Editing an antibody Fv against ribosomal protein L19

A lysine near the end of a helix, contacted by both VH and VL, was the landmark of this site on ribosomal protein L19 from Spiralia. All structures and binding changes here came from computation, with nothing measured.

Target: MSTLRLQKRLASKVLKCGKNKIWLDPNETNEIANANSRQNIRKLVKDGLIIRKPVKVPSRARVRKNAEARRKGRHMGHGKRKGS

Starting Fv: VH: EVQLVESGGGLIQPGGSLRLSCAASGLTVGYNHMHWVRQAPGKGLEWVSVLYLLGDTDYADSVKGRFTISRNNSKNTLYLQMNSLRAEDTAIYYCARQLPQPLDSWGQGTLVTVSS VL: DIQMTQSPSSVSASVGDRVTITCRASQGNEYRFAWYQQKPGKAPQLLIYAASNLQSGVPPRFSGSGSGTDFTLTITSLQPEDFASYYCQQKDSSSRFTFGGGTKVEIK

Backbone model:
């Protein structure tokens, strides 16, 4: 499985932010893994598959939305145990 | 908290121009994909335009060539320049933020009325 | 462009009723599919994202489902505050947004 290190590095350059500010949609890992150029990354940014996290006032809502999508969606649903 | 406040609407004659503003707080306009969506009286929602965070734009066919979306990052404000207005452009205009896919934050809208 | 057919256009129901709204898309992607609620005189608000996930603060009587080209919004016990219009929406592959025609829910 790809670790998406290349994609995260490219996204950091395109979004001009640190890698820790890059969110990659965990439901679209295969499509993200196919991006190997800055232009491919720019398209994924437009499509919302790669986002720059907010800088100062972090909201847990986006992280929770993605976790709940995985719990309730086709990938895993709510069957996985939740961490506290 | 995220707030989007539209302004600049009003009554204008066909062929006229208006510039709408959307002042943002709780988010940075330049770090987000920003949209305009309109709603004619008694009608549904119609997407109008997007300004992607990286600077690219796109428009609905019904407004292409007449409307221009832009931003001023130092004022944290999104704009819609509307030229050659028509009666069918009469609507409430909302600004909205896309994150990651849906429009998760909306302003309350500003009314544009185009009539003689 | 994605074409979105939403039905019904309106429904009258009583408090406590189950209401179902459907949206058929010419192309479907549940991860890019959303429902919005618009109360009279107010801006739309995001209700459900990625077809089935409730936005923060949305009551659990709302649920979304669907895949492929058919999507459903369900209200399992209609409350007076649910009097509103509802819109489905999907982002197409060109990043344009397409809304359904809307459904007005009226409380008897």
């Amino acid at each position: 499985m790809s670790t998406l290190r290349l994609q995260k590095r490219l996204a950091s350059k395109v979004l001009k932010c640190g890698k820790n500010k890059i969110w990659l949609d965990p439901n679209e890992t295969n499509e993200i893994a196919n991006a190997n150029s800055r232009q491919n990354i720019r398209k994924l940014v437009k499509d919302g598959l790669i986002i720059r996290k907010p800088v100062k006032v972090p909201s847990r809502a986006r992280v929770r939305k993605n976790a709940e999508a995985r719990r309730k969606g086709r990938h895993m649903g709510h069957g996985k145990r939740k961490g506290s | 908290e995220v707030q989007l406040v539209e302004s600049g609407g009003g009554l204008i004659q066909p062929g006229g121009s208006l510039r709408l503003s959307c002042a943002a707080s709780g988010l940075t306009v330049g770090y987000n994909h920003m949209h305009w969506v309109r709603q004619a009286p008694g009608k549904g929602l119609e997407w109008v335009s997007v300004l992607y965070l990286l600077g690219d734009t796109d428009y609905a066919d019904s407004v292409k060539g007449r409307f221009t979306i832009s931003r001023n990052n130092s004022k944290n404000t999104l704009y819609l320049q509307m030229n050659s207005l028509r009666a069918e452009d009469t609507a409430i205009y909302y600004c909205a933020r896309q994150l990651p896919q849906p429009l998760d934050s909306w302003g309350q809208g500003t009314l544009v009325t185009v009539s003689s | 462009d994605i074409q979105m057919t939403q039905s019904p256009s309106s429904v009258s129901a009583s408090v406590g009723d189950r209401v179902t709204i459907t949206c058929r898309a010419s192309q479907g992607n549940e991860y890019r599919f959303a429902w919005y609620q618009q109360k009279p005189g107010k801006a739309p608000q995001l209700l459900i994202y990625a077809a089935s996930n409730l936005q923060s603060g949305v009551p659990p009587r709302f649920s979304g489902s669907g895949s492929g080209t058919d999507f459903t919004l369900t209200i399992t016990s209609l409350q007076p505050e649910d009097f509103a219009s509802y819109y489905c929406q999907q982002k197409d592959s060109s990043s344009r947004f397409t809304f359904g025609g809307g459904t007005k829910v009226e409380i008897k």

Numbering runs sequentially along each chain, not by an antibody scheme. That lysine, target K46, initially lay against VH Y52 and formed a salt bridge with VH D56. VH H33, L53 and L54 gathered around target V45, while VH Y31 met target R52 and VH P100 met target W23. VH Q101 and the third VL loop added hydrogen bonds. Each variant was made from, and compared with, the best design so far.

1. VH L53Q replaced a CDR-H2 leucine that rested against target L15 and V45. Computed binding went down. The glutamine only grazed target L15 and R52, and the Fv shifted, gaining contact at target P54 but losing some at K43 and D47. A polar amide was probably a poor match for the hydrophobic patch.

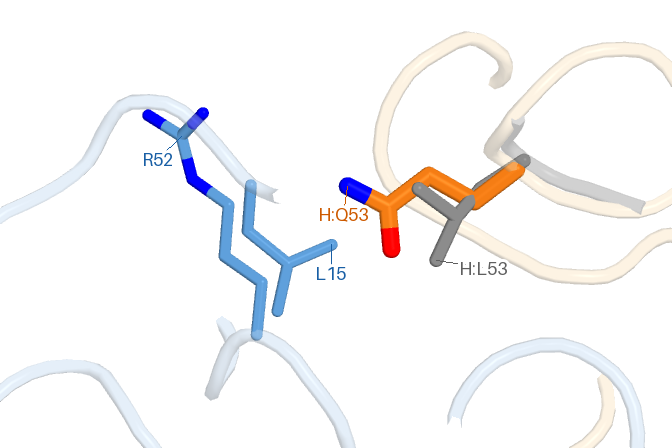
VH L53Q near target L15 and R52, with the old binder laid onto the new pose (old side chain gray, new one orange, target residues blue). Throughout, dashed lines are the polar contacts of just the one model drawn; only those that persist from model to model count as bonds in the text.

2. VH D56Y put an aromatic ring in place of the aspartate paired with target K46. The variant was predicted to bind more weakly. No reliable pose emerged, so losing the salt bridge is a plausible explanation without a structure to support it.

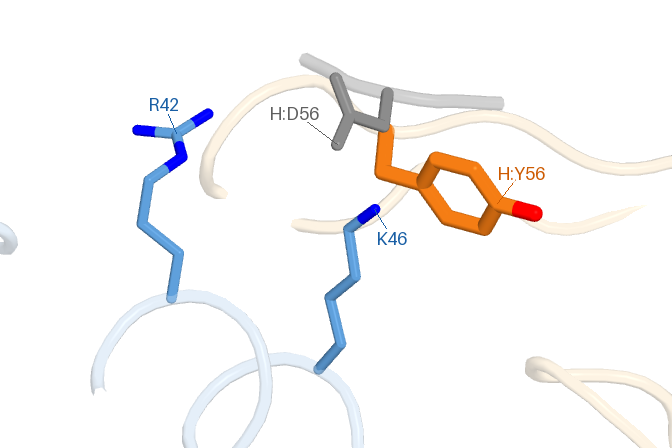
VH D56Y overlaid on the earlier pose, beside target R42 and K46.

3. VH Y52F removed the hydroxyl from the ring lying against target K46. Predicted binding was stronger, and this became the best design so far. Phenylalanine kept the lysine contact, while the pose moved and VL K91 and S93 lost hydrogen bonds to target K46 and K43, respectively. The contacts did not explain the gain, though the hydroxyl may have been costly to bury.

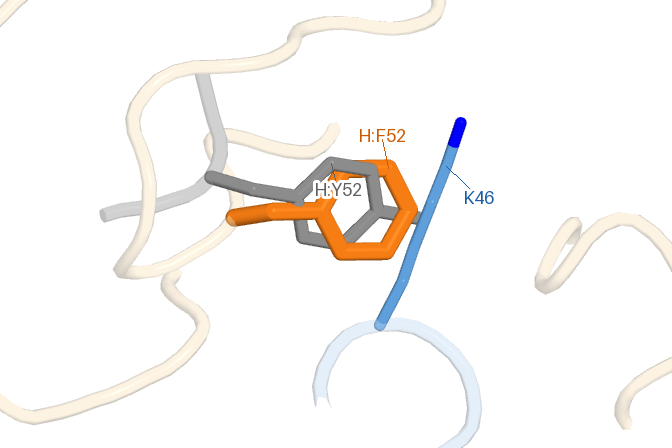
VH Y52F next to target K46.

4. VH D56E lengthened the acid paired with target K46, and VL Y31N replaced a tyrosine that by then touched target D25 and N27, hydrogen bonding to the former. Computed binding went up, and both edits were carried forward alongside VH Y52F. In a shifted pose, the glutamate kept the salt bridge and also lay against the lysine, while the asparagine just brushed target N27 and E28. The longer acid may have fitted better, but neither edit was tested alone.

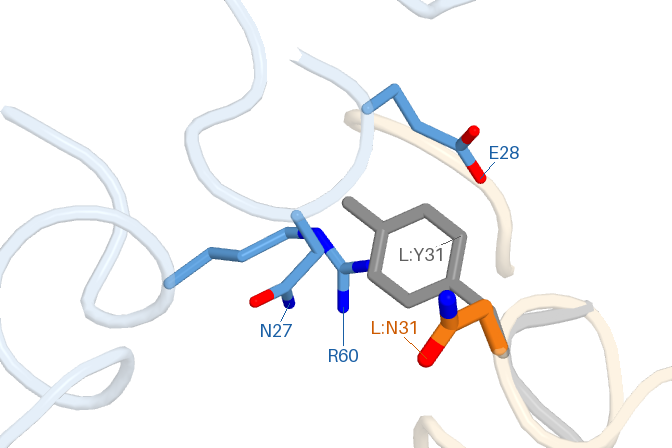
VL Y31N near target N27, E28 and R60, with the old binder laid onto the new pose.

5. VH Y31K exchanged the CDR-H1 tyrosine resting on target R52 for lysine. Predicted binding was far weaker. The lysine still reached the arginine, but brought a positive charge close to it. Repulsion had probably replaced a favorable contact between an aromatic ring and a cation.

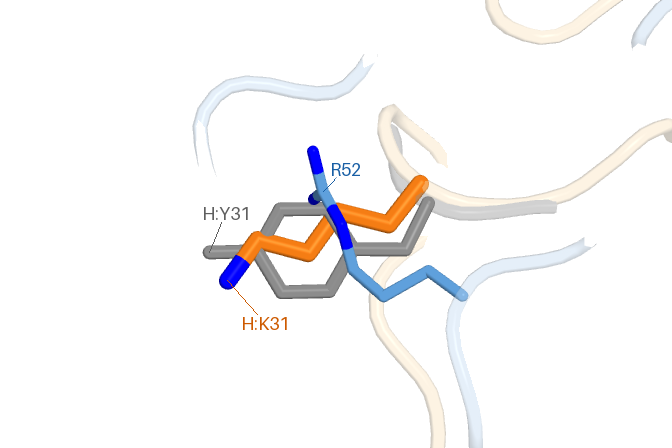
VH Y31K beside target R52.

6. VH L99F enlarged a CDR-H3 leucine touching target I51 and P54, while VL S95N replaced a serine hydrogen bonded to the backbone of target K46. Together they lowered computed binding. Phenylalanine kept the same partners, and asparagine bonded to target D47 instead. Either the added bulk or the redirected hydrogen bond could have been responsible.

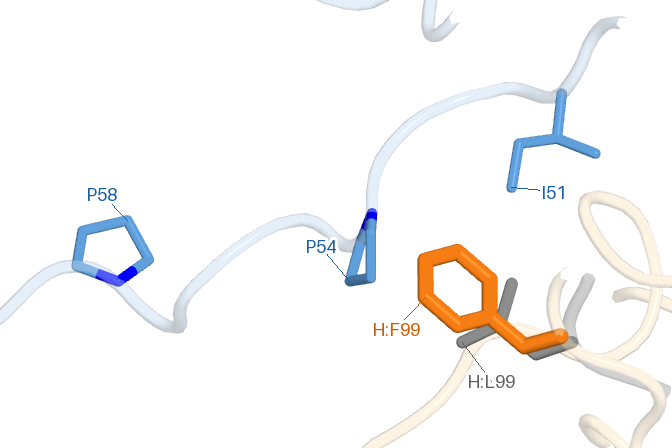
VH L99F with target I51, P54 and P58.

7. VL S94D introduced an acid at a CDR-L3 serine that only skimmed target K46. Predicted binding was essentially unchanged, and the edit was not kept. The aspartate made no lasting contact with the target, suggesting that a negative charge needs a well-placed partner to be useful, even against a basic protein.

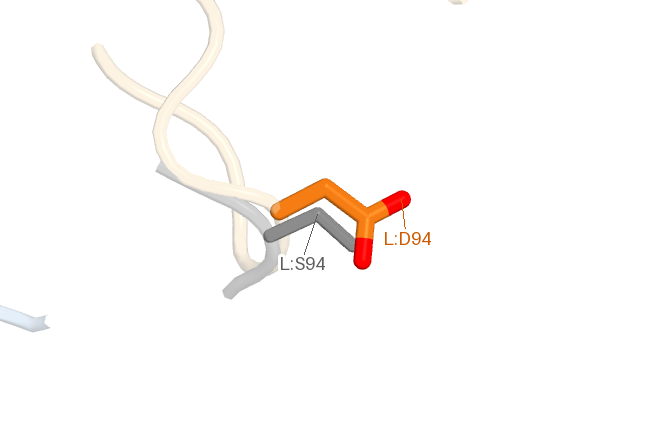
VL S94D, with no target residue close enough to be drawn.

8. VH H33Y swapped out a CDR-H1 histidine that sat against target V45 and hydrogen bonded to its backbone. Computed binding fell sharply. The variant could not be placed on the target with confidence. Possibly the longer tyrosine could not fit the same space while preserving the backbone bond.

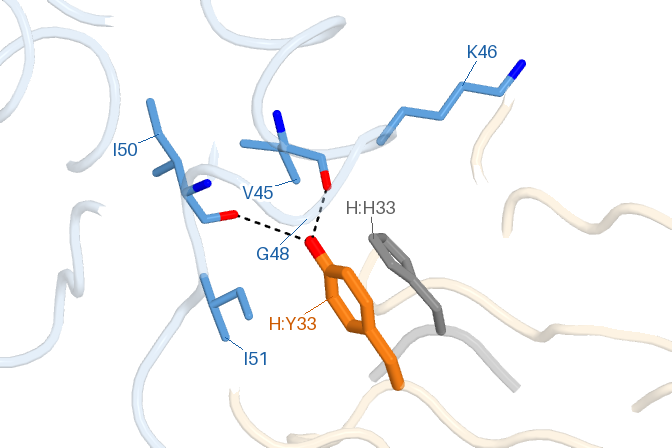
VH H33Y among target V45, K46, G48, I50 and I51.

9. VH L54M substituted methionine for the CDR-H2 leucine nestled among target V14, R42 and V45. This variant was predicted to bind much more weakly. Methionine touched target R42, V45 and K46 but no longer V14. Since both side chains are hydrophobic, the branched shape of leucine probably mattered.

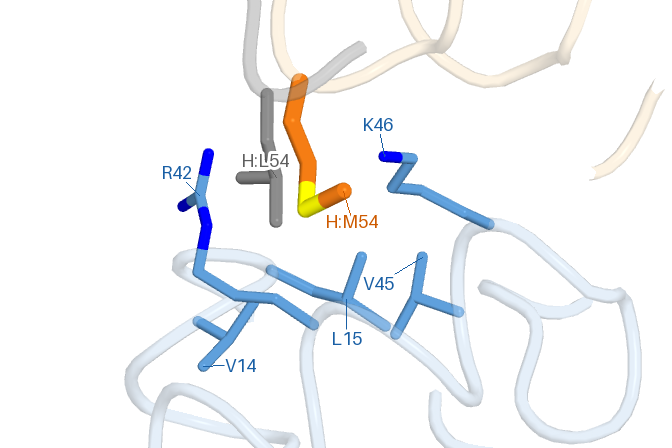
VH L54M with target V14, L15, R42, V45 and K46.

10. VH F52I and VH E56N changed both the ring and the acid that held target K46. Predicted binding was much weaker. There was no dependable pose from which to read contacts. Removing the aromatic face and the negative charge together likely left the lysine poorly accommodated, though their shares of the loss could not be separated.

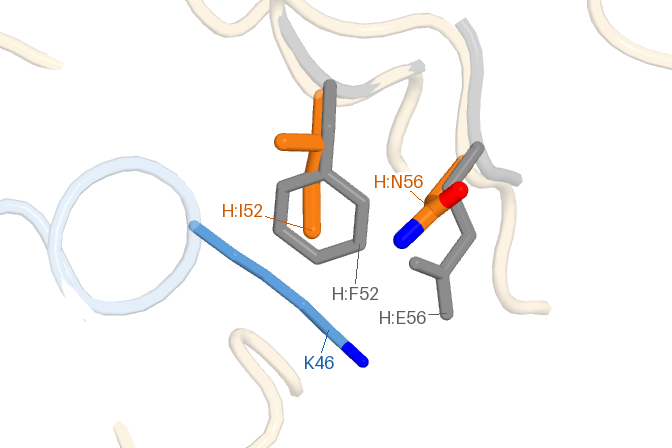
VH F52I and VH E56N overlaid on the earlier pose, near target K46.

11. VH Y31V placed a small branched residue where tyrosine leaned on target R52. Computed binding declined. The pose shifted, and valine scarcely reached the arginine. Lysine had been more damaging here, which fits the idea that losing the ring carried one cost and adding a like charge carried another.

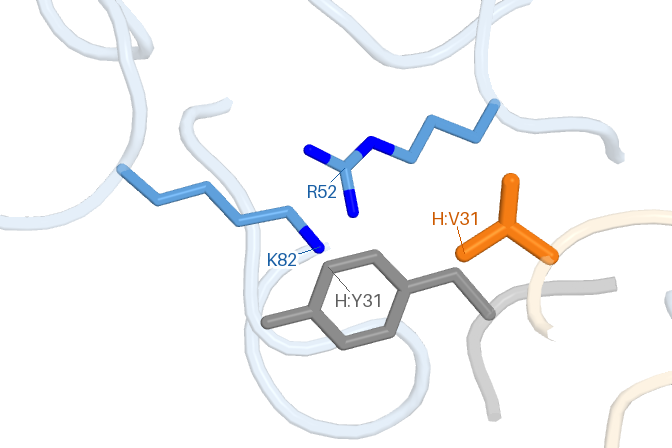
VH Y31V with target R52 and K82.

12. VH H33Q replaced the histidine bonded to the backbone of target V45, and VH L99D replaced the leucine against target I51 and P54. A large drop in computed binding followed. Glutamine bonded to the backbone of target K46 instead, and aspartate made only glancing contact with target I51. Both the lost histidine contacts and a charge beside nonpolar residues were plausible causes.

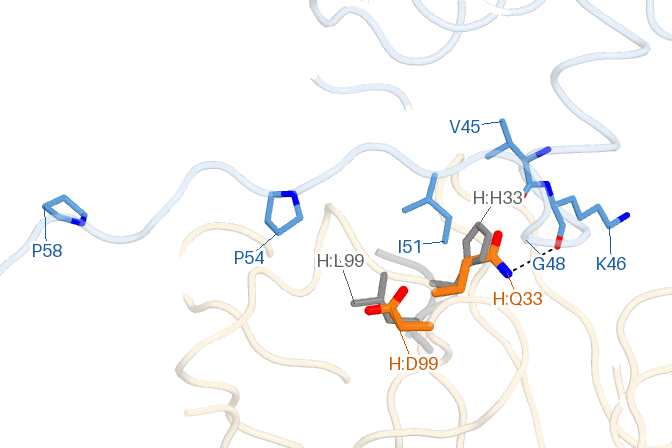
VH H33Q and VH L99D with target V45, K46, G48, I51, P54 and P58.

13. VH L54Y put tyrosine in place of the leucine contacting target V14, R42 and V45. The Fv was predicted to bind far more weakly. Of those partners only V45 remained, the pose changed, and VH E56 lost its close packing against target K46. The ring was probably too bulky for the space that leucine had filled.

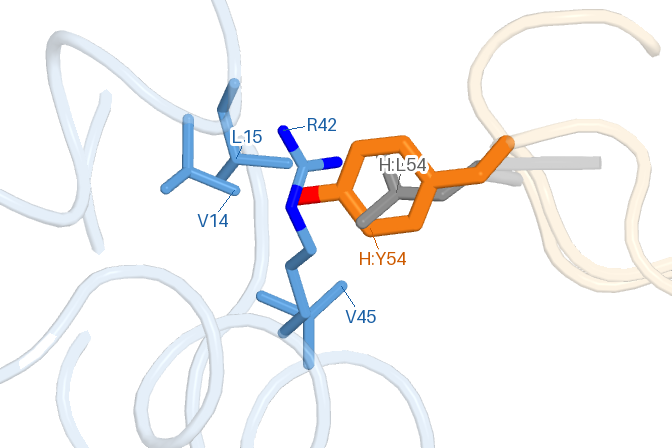
VH L54Y near target V14, L15, R42 and V45.

14. VH Q98H altered a CDR-H3 glutamine in marginal contact with target G48. Computed binding went down steeply. Histidine hardly touched target D47, but VH Q101 lost its hydrogen bonds to the backbone of target D47 and G48, and VH L54 lost target V14. VL N31 gained contact with target E28. The original glutamine may have helped position its neighbors despite contributing little directly.

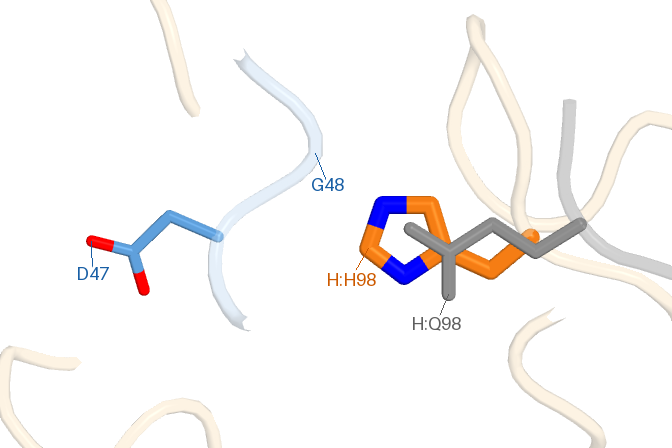
VH Q98H beside target D47 and G48.

15. VH F52Y restored the hydroxyl to the ring against target K46, now with VH E56 and VL N31 present. Predicted binding weakened. The pose shifted, though tyrosine still contacted the lysine. This agreed with variant 3: phenylalanine was favored in both backgrounds, for a reason the contacts left unclear.

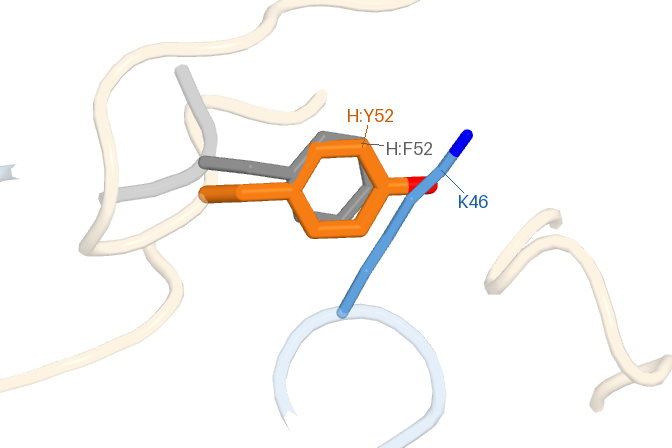
VH F52Y next to target K46.

16. VH L53I changed the leucine on target L15 and V45, and VH P100R changed the proline on target W23 and I51. The pair brought computed binding down. Isoleucine retained only target L15, and arginine only target W23. VL K91 gained contact with target D47, but VH L54 lost target V45, and hydrogen bonds to the backbone of target K46 and G48 disappeared. Different branching or the loss of proline's rigidity may have unsettled the loops.

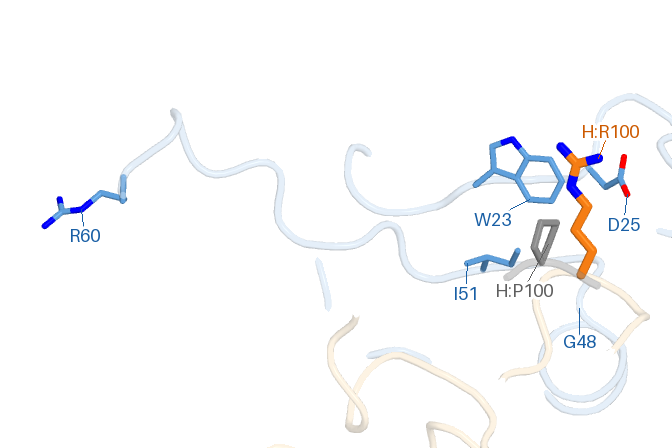
VH P100R with target W23, D25, G48, I51 and R60.

17. VH L54S shortened the leucine lying among target V14, R42 and V45, while VL N53I changed a CDR-L2 residue with no stable target contact. Predicted binding was far weaker. Neither new residue engaged the target consistently, the pose moved, and VH E56 no longer lay closely against target K46. Given the other edits at VH 54, losing the leucine was the likelier cause, although this variant did not isolate it.

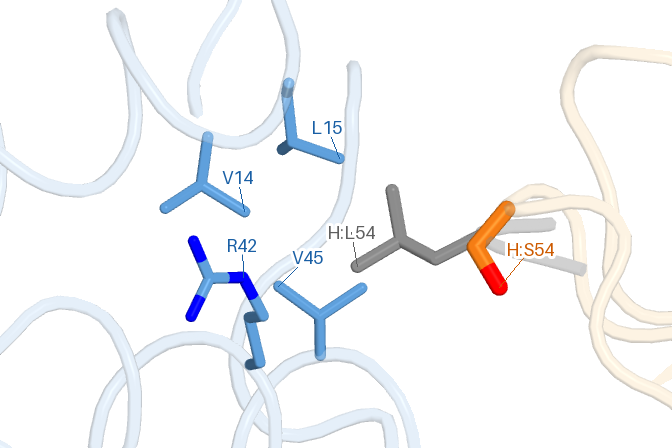
VH L54S near target V14, L15, R42 and V45.

The best design overall was variant 4, carrying VH Y52F, VH D56E and VL Y31N. It was predicted to bind much more tightly than the starting Fv, and its interface was modelled with confidence.

Final Fv: VH: EVQLVESGGGLIQPGGSLRLSCAASGLTVGYNHMHWVRQAPGKGLEWVSVLFLLGETDYADSVKGRFTISRNNSKNTLYLQMNSLRAEDTAIYYCARQLPQPLDSWGQGTLVTVSS VL: DIQMTQSPSSVSASVGDRVTITCRASQGNENRFAWYQQKPGKAPQLLIYAASNLQSGVPPRFSGSGSGTDFTLTITSLQPEDFASYYCQQKDSSSRFTFGGGTKVEIK

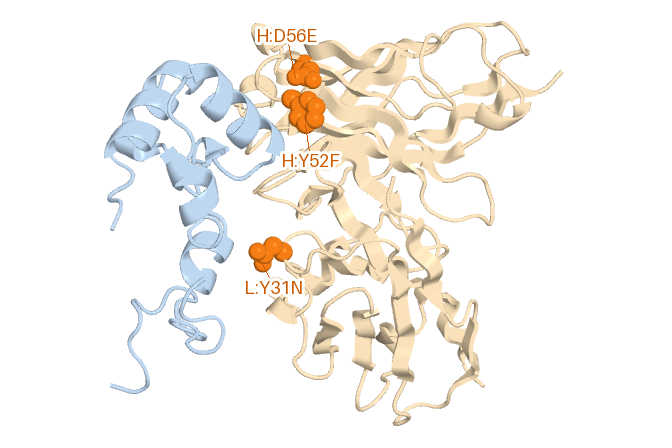
The final complex, with the target pale blue, the binder pale orange and side chains that differ from the start as orange spheres.

The predictions favored a close-fitting CDR-H2, with leucines at VH 53 and 54 covering the hydrophobic patch of target V14, L15 and V45. Target K46 was best served by phenylalanine at VH 52 and an acid at VH 56, although glutamate there was only tested together with VL Y31N. In CDR-H1, they favored tyrosine at VH 31 against target R52 and histidine at VH 33 bonding to the backbone of target V45.

The best model also kept nonpolar VH L99 and P100 over target W23, I51 and P54, with glutamine at VH 98 beside them. VH Q101, VL K91 and VL S95 supplied hydrogen bonds to the target backbone from K46 to G48. The predictions argued against a positive charge facing target R52, polar replacements on the hydrophobic patches, removing the acid beside target K46, and reshaping VH 33, 54 or 98, even with an edit as conservative as VH L54M.